Client: The target is molybdopterin-guanine dinucleotide biosynthesis adapter protein. Its site mixes greasy side chains, charges and a strand edge, so a partner must cover nonpolar surface without leaving buried polar groups unpaired.

The target sequence is: MVKVLQVVGYKKSGKTTTMNQIIKQLKSLNYHVAVVKHHGEIGGQEIDIPQSRDHITYIESGADESIVQGYQYIHKLRRNAALELEMIINEEVTCKDIVLVEGYKAARYDKIVLYNNEEDKQTLSQLSNIVLMVDTSVDSEAVIYEFIQSWVGDTRETF

The starting minibinder is: GRKTGEISQRLTPAQARSPQLRRAVFRYFLRKVNRFLVKFGIFEEDYQELDPAALQKLIAEGRLTITAEELPDGSLDLSARARRN

The two are predicted to dock like this:
């Protein structure tokens, strides 16, 4: 029911730019879009949380969940239960149309793979369920745009 | 009737003109065909990867037909029709 698309690639492959491009495109088509991102595996530092020190201290004091209503955004913190990506999508995402996922190379959803050199292309070509390989050093933005039009496009099924 | 099924998708002229996009969109369409064949009861397993040999076998047996029709505006209609025994 929820449609999931991953965008994967190594550092400096253009993942953030591509994610933002796809978000803008999907919003222009009136989809509701949620984003899930894997925070890096190496080093293991926690995400830099903006401004509300109280928000964080409530969690550190043992609260399971803390919600701050800002002027434009709601910020929610929950204690990480080491959930698998599928569980995050099923239980934490409230958006019903499309989930875009940055990273999670081992997951088996449809993937757009970004690369900018041959070595990365060959390594990343081994991933499952690749629907599009993009050389971000030479391919135009139109390639991703036109592919997304097809990826969200209706198919007709008759039984 | 109940022993046949069809899935189709149209490529825009922009998608149809670019060899890179045509290949990507067509490959993605074949994944939709694969999932459709599971729903239709021909495949028992929902593969995430395209299995060209399995599709080719069905085509050789006359159980699957895949067609592409170019329209006057430059768009391309892709269709797959399946039969159960």

Consultant: Every structure and binding outcome here is a computer prediction, not a measurement. The binder's first strand pairs with target R156 and T158, while its second helix lies across target F147, S150 and W151.

Client: Take binder R to N at position 27, in that helix, where arginine grazes target I130. Is predicted binding enhanced?

Consultant: Yes, enhanced, and this variant becomes the reference, the design that swaps are built on and compared with. Asparagine makes no lasting target contact, so the contacts don't explain the gain.

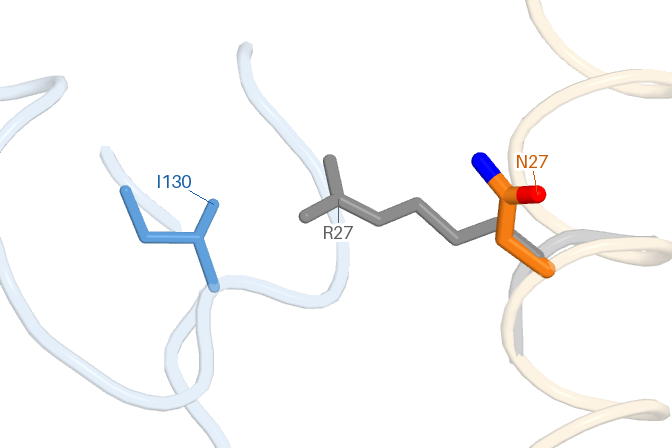
R to N at position 27 near target I130, with the old side chain gray, the new one orange and target residues blue. Here and below, any dashes link polar atoms that lie close in one sampled model; a bond that most other predictions lack is treated as absent in the text.

Client: Binder E6 pairs backbones with target T158. Tag E to T at position 6: better, worse or tie.

Consultant: A predicted tie, so the reference stays. Threonine keeps the backbone hydrogen bond, which probably depends little on the side chain.

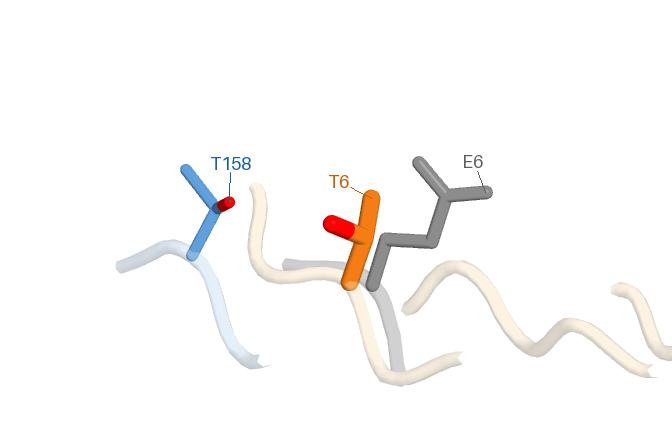
E to T at position 6, beside target T158.

Client: Binder K39 forms a salt bridge with target E157, and binder F40 rests against target F159. Are K to V at position 39 and F to L at position 40 likely to make the binder stickier?

Consultant: No, likely less sticky. Both new residues touch target F159, but the salt bridge is gone. Losing either the charge or the aromatic ring could be responsible.

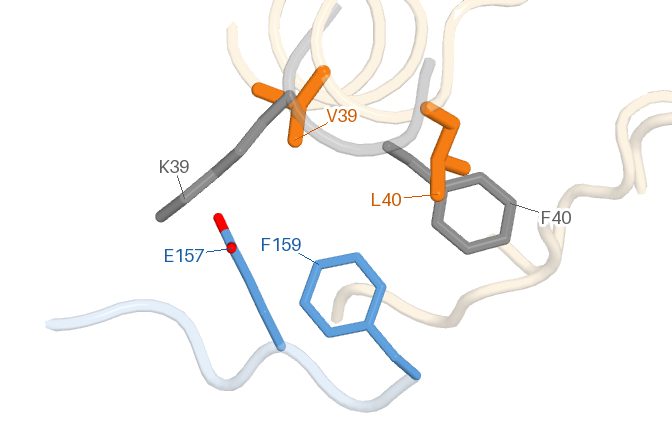
K to V at position 39 and F to L at position 40, with target E157 and F159.

Client: Binder Q9 hydrogen-bonds to target S150 and touches T155; binder Q20 bonds to target M133 and D139. True or false: Q to W at position 9 with Q to N at position 20 would favor binding.

Consultant: False; predicted binding falls sharply, and no reliable pose emerges. Tryptophan may crowd the strand, or the shorter asparagine may miss its partners.

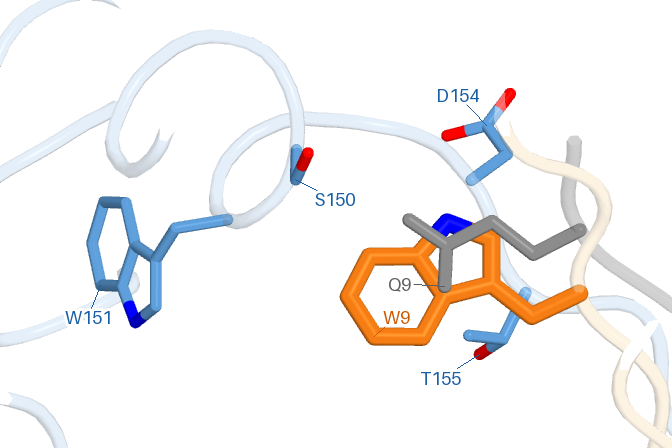
Q to W at position 9, among target S150, W151, D154 and T155.

Client: On the second helix, K32 touches target T155, and F36 covers target E157 and F159. Is the binder improved by K to M at position 32 plus F to V at position 36?

Consultant: It appears not; predicted binding worsens. The pose is uncertain, so blaming the lost amine or the lost ring would be a guess.

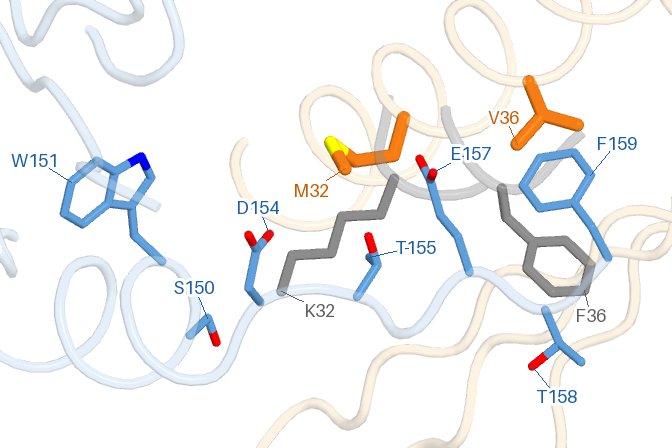
K to M at position 32 and F to V at position 36, near target T155, E157 and F159.

Client: Back to binder Q9, against target S150 and T155. Is binding enhanced by Q to K at position 9?

Consultant: No, it is predicted to be essentially unaltered. Lysine bonds to the backbone of target S150 and G153, while binder Y28 loses its bond to target D110. Gains and losses may cancel.

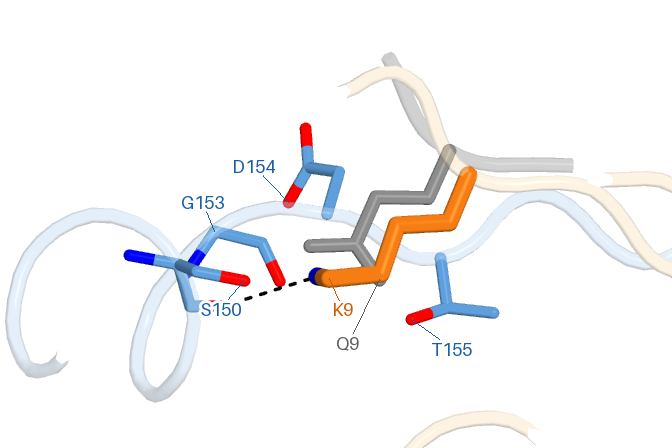
Q to K at position 9, near target S150, G153 and T155.

Client: Binder S8 pairs backbones with target R156, and binder L21 nestles among target V143, E146 and F147. How would you tag S to L at position 8 with L to S at position 21?

Consultant: Predicted far worse, with no dependable pose. Small, polar serine plausibly leaves that greasy patch uncovered, though the strand swap may also contribute.

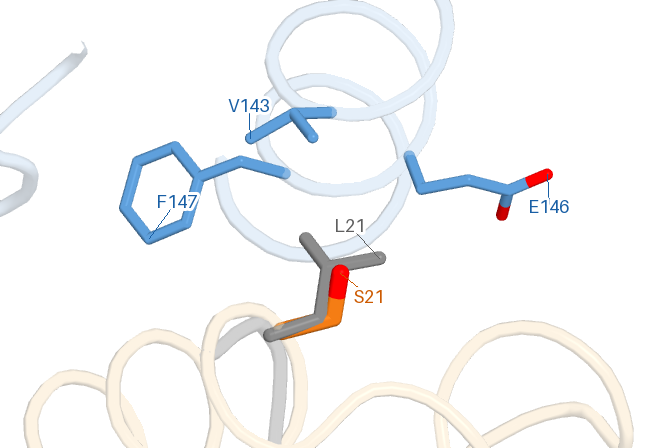
L to S at position 21, laid onto the earlier design's pose, with target V143, E146 and F147.

Client: Binder R23, in the second helix, has no regular target partner. Is R to E at position 23 likely to make it stickier?

Consultant: No, likely unchanged. Glutamate finds no partner either, presumably why reversing the charge is tolerated.

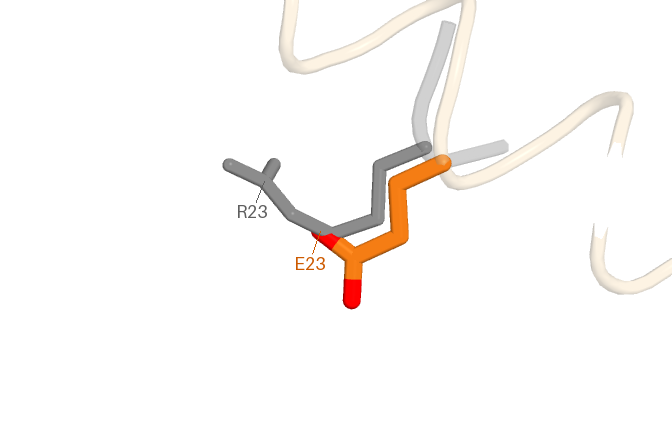
R to E at position 23, with no target residue close enough to draw.

Client: Binder R31 hydrogen-bonds to target N129 and the I130 backbone. True or false: R to I at position 31 would favor binding.

Consultant: False; modelled binding is unaffected. Isoleucine only brushes target I130 and V131, but binder R35 gains a salt bridge to target D110, which may compensate.

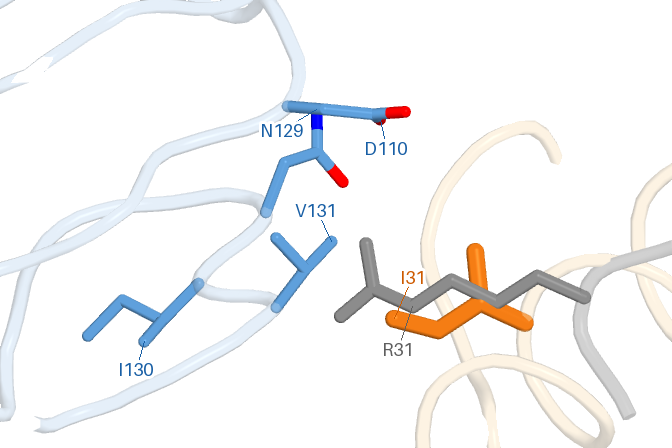
R to I at position 31, near target D110, N129, I130 and V131.

Client: Binder Q9 bonds to target S150, and binder loop residue E49 pairs its charge with target R108. Is the binder improved by Q to L at position 9 and E to S at position 49?

Consultant: It appears not; computed binding worsens and the placement is unclear. Leucine's side chain cannot hydrogen-bond and serine lacks a charge; either could matter.

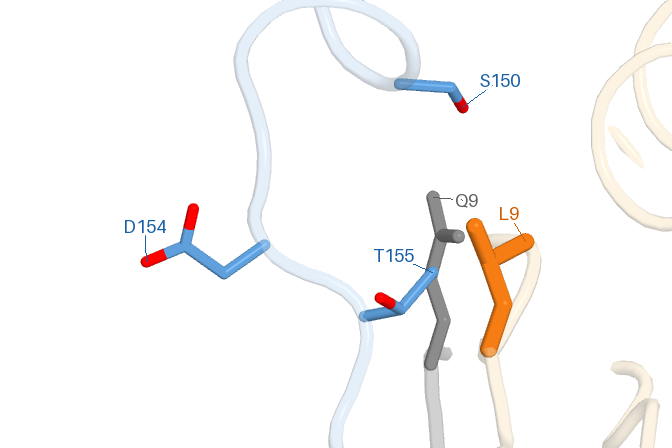
Q to L at position 9, with target S150, D154 and T155.

Client: Binder F40 leans on target F159. Is binding enhanced by F to Y at position 40?

Consultant: No, the prediction is essentially unaltered. Tyrosine keeps that contact and adds a hydrogen bond to target E157, perhaps merely replacing bonds to water.

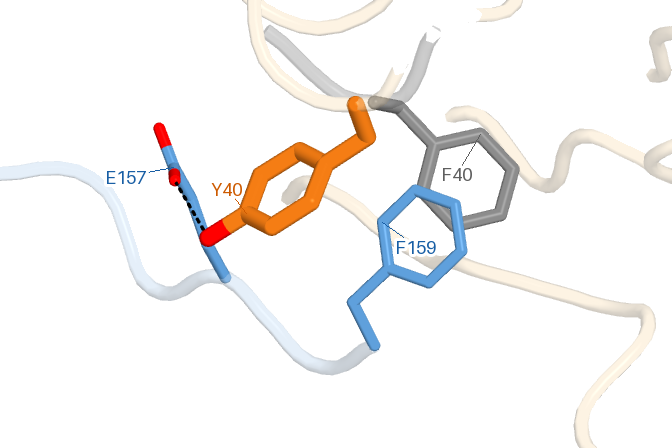
F to Y at position 40, beside target E157 and F159.

Client: Binder E44 sits in a loop without persistent target contact. Better, worse or tie for E to P at position 44?

Consultant: A computed tie. Proline doesn't engage the target either, and the loop apparently accommodates its rigidity.

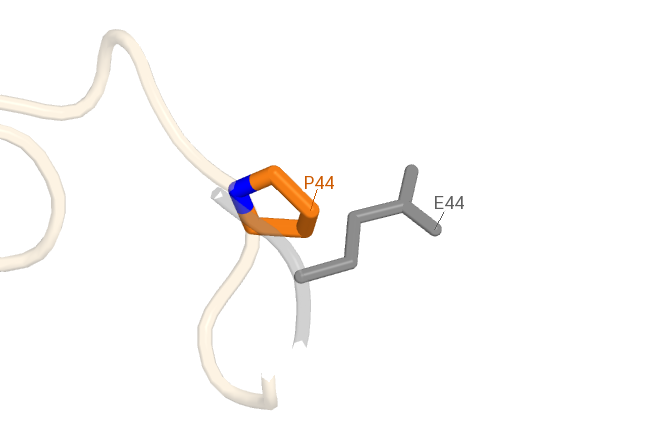
E to P at position 44, with no target residue in drawing range.

Client: The reference still has R31, against target N129 and I130. Is R to K at position 31 likely to make it stickier?

Consultant: Yes, likely stickier, and this becomes the reference. Lysine trades those contacts for a salt bridge with target D110. Since isoleucine ties, the benefit probably comes from a well-placed charge rather than simply removing arginine.

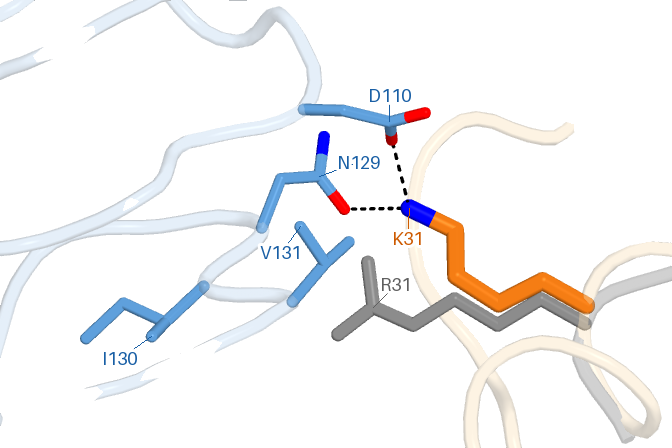
R to K at position 31, near target D110, N129, I130 and V131.

Client: Binder E6 pairs with target T158, and binder V25 touches target S150. True or false: E to T at position 6 with V to I at position 25 would favor binding.

Consultant: True, as predicted, and both swaps enter the reference. Each keeps its partner. The threonine swap alone ties in the earlier variant, so isoleucine is the likelier contributor, perhaps filling more space between the helices.

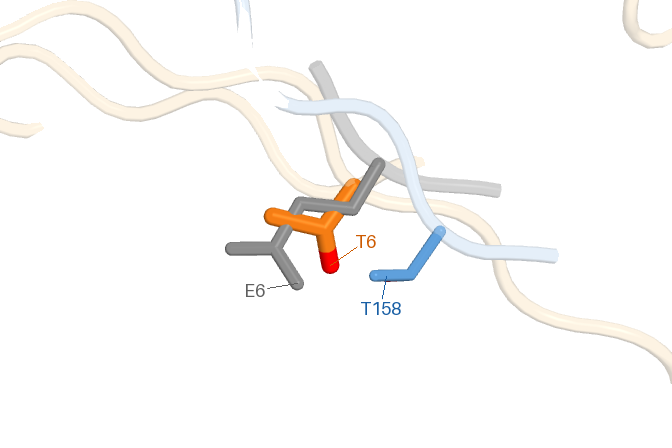
E to T at position 6, next to target T158.

Client: Binder A24 sits against target F147. Is the binder improved by A to G at position 24?

Consultant: It appears not; predicted binding worsens greatly. Glycine scarcely reaches target V131 and F147. Removing the methyl probably costs a snug contact, and glycine may also loosen the helix.

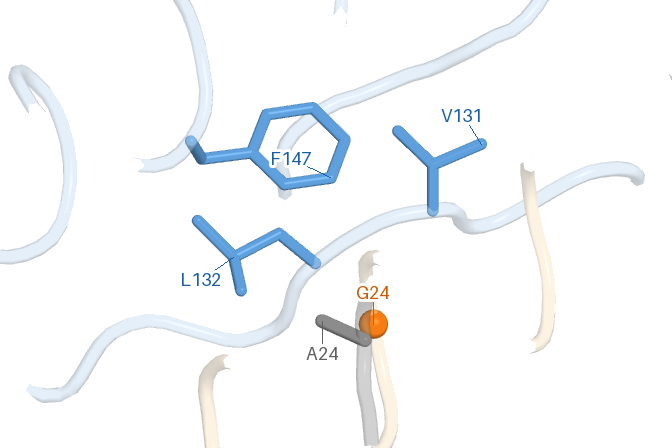
A to G at position 24, with target V131, L132 and F147.

Client: Binder T6 pairs with target T158; binder K32 bonds to the backbone of target S150 and G153 and touches T155. Is binding enhanced by T to M at position 6 with K to Y at position 32?

Consultant: No, it is predicted to diminish. Methionine keeps the pairing. Tyrosine bonds to target K3 and the W151 backbone, while binder Y28 loses its bond to target K3. That rearranged network may fit less well, though neither swap is tested alone.

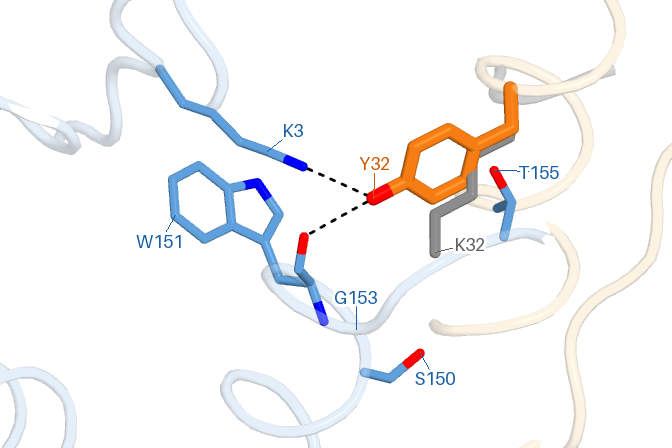
K to Y at position 32, among target K3, S150, W151, G153 and T155.

Client: In this reference, Q9 still meets target S150 and T155. What tag does Q to K at position 9 get here?

Consultant: Another predicted tie. Lysine reaches the backbone of target S150 and G153, while binder K32 loses its bond to that serine. The two lysines may compete.

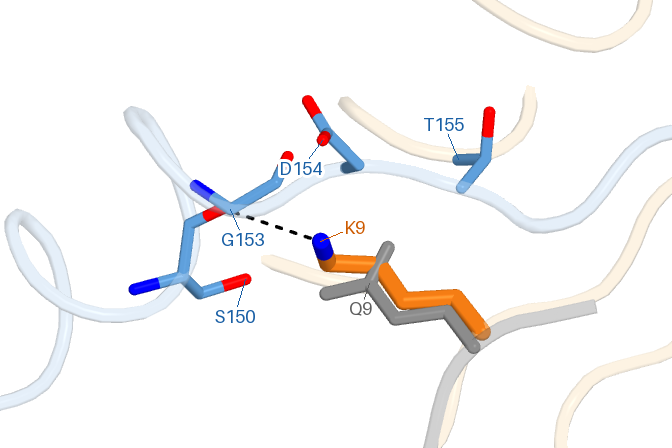
Q to K at position 9, with target S150, G153, D154 and T155.

Client: Binder loop residue D46 has no stable target contact. Is D to S at position 46 likely to make it stickier?

Consultant: No, likely unchanged. Serine also stays unengaged, so this side chain probably contributes little.

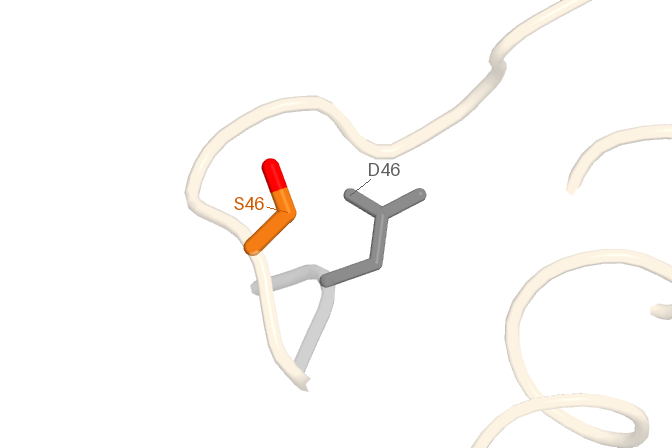
D to S at position 46, with no target residue near enough to show.

Client: Which design comes out best overall?

Consultant: The one carrying E to T at position 6, V to I at position 25, R to N at position 27 and R to K at position 31. Its predicted binding is far better than the start's, with a confidently modelled interface.

Its sequence is: GRKTGTISQRLTPAQARSPQLRRAIFNYFLKKVNRFLVKFGIFEEDYQELDPAALQKLIAEGRLTITAEELPDGSLDLSARARRN

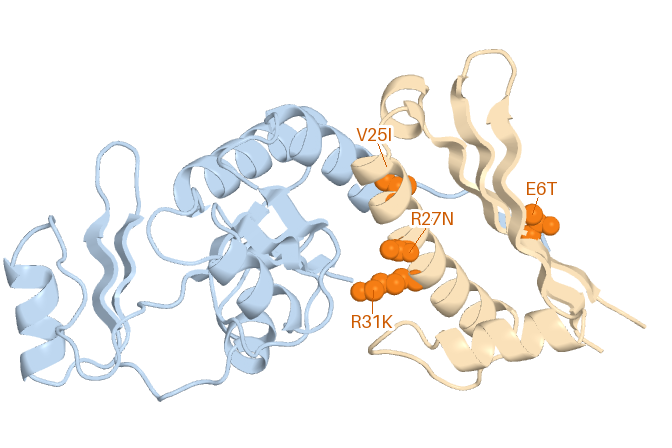
The final complex, with the target pale blue, the binder pale orange and side chains that differ from the start as orange spheres.

Client: What does this target want from a binder?

Consultant: The predictions favor backbone pairing through binder positions 6 and 8, and close nonpolar packing against the target helix from binder L21, A24 and I25. Around these, they favor lysine at 31 facing target D110, and a hydrogen-bond donor, glutamine or lysine, at 9. The best design also keeps binder Q20, Y28 and K32 for hydrogen bonds, K39 and E49 for salt bridges, and aromatic rings at 36 and 40 over target F159, though their separate contributions are unresolved.

The clearest thing to avoid is glycine at 24. Paired swaps also caution against a small polar residue at 21, hydrophobic residues at 9, and stripping away those charges and rings. The swaps tried at outlying positions 23, 44 and 46 offer no predicted gain.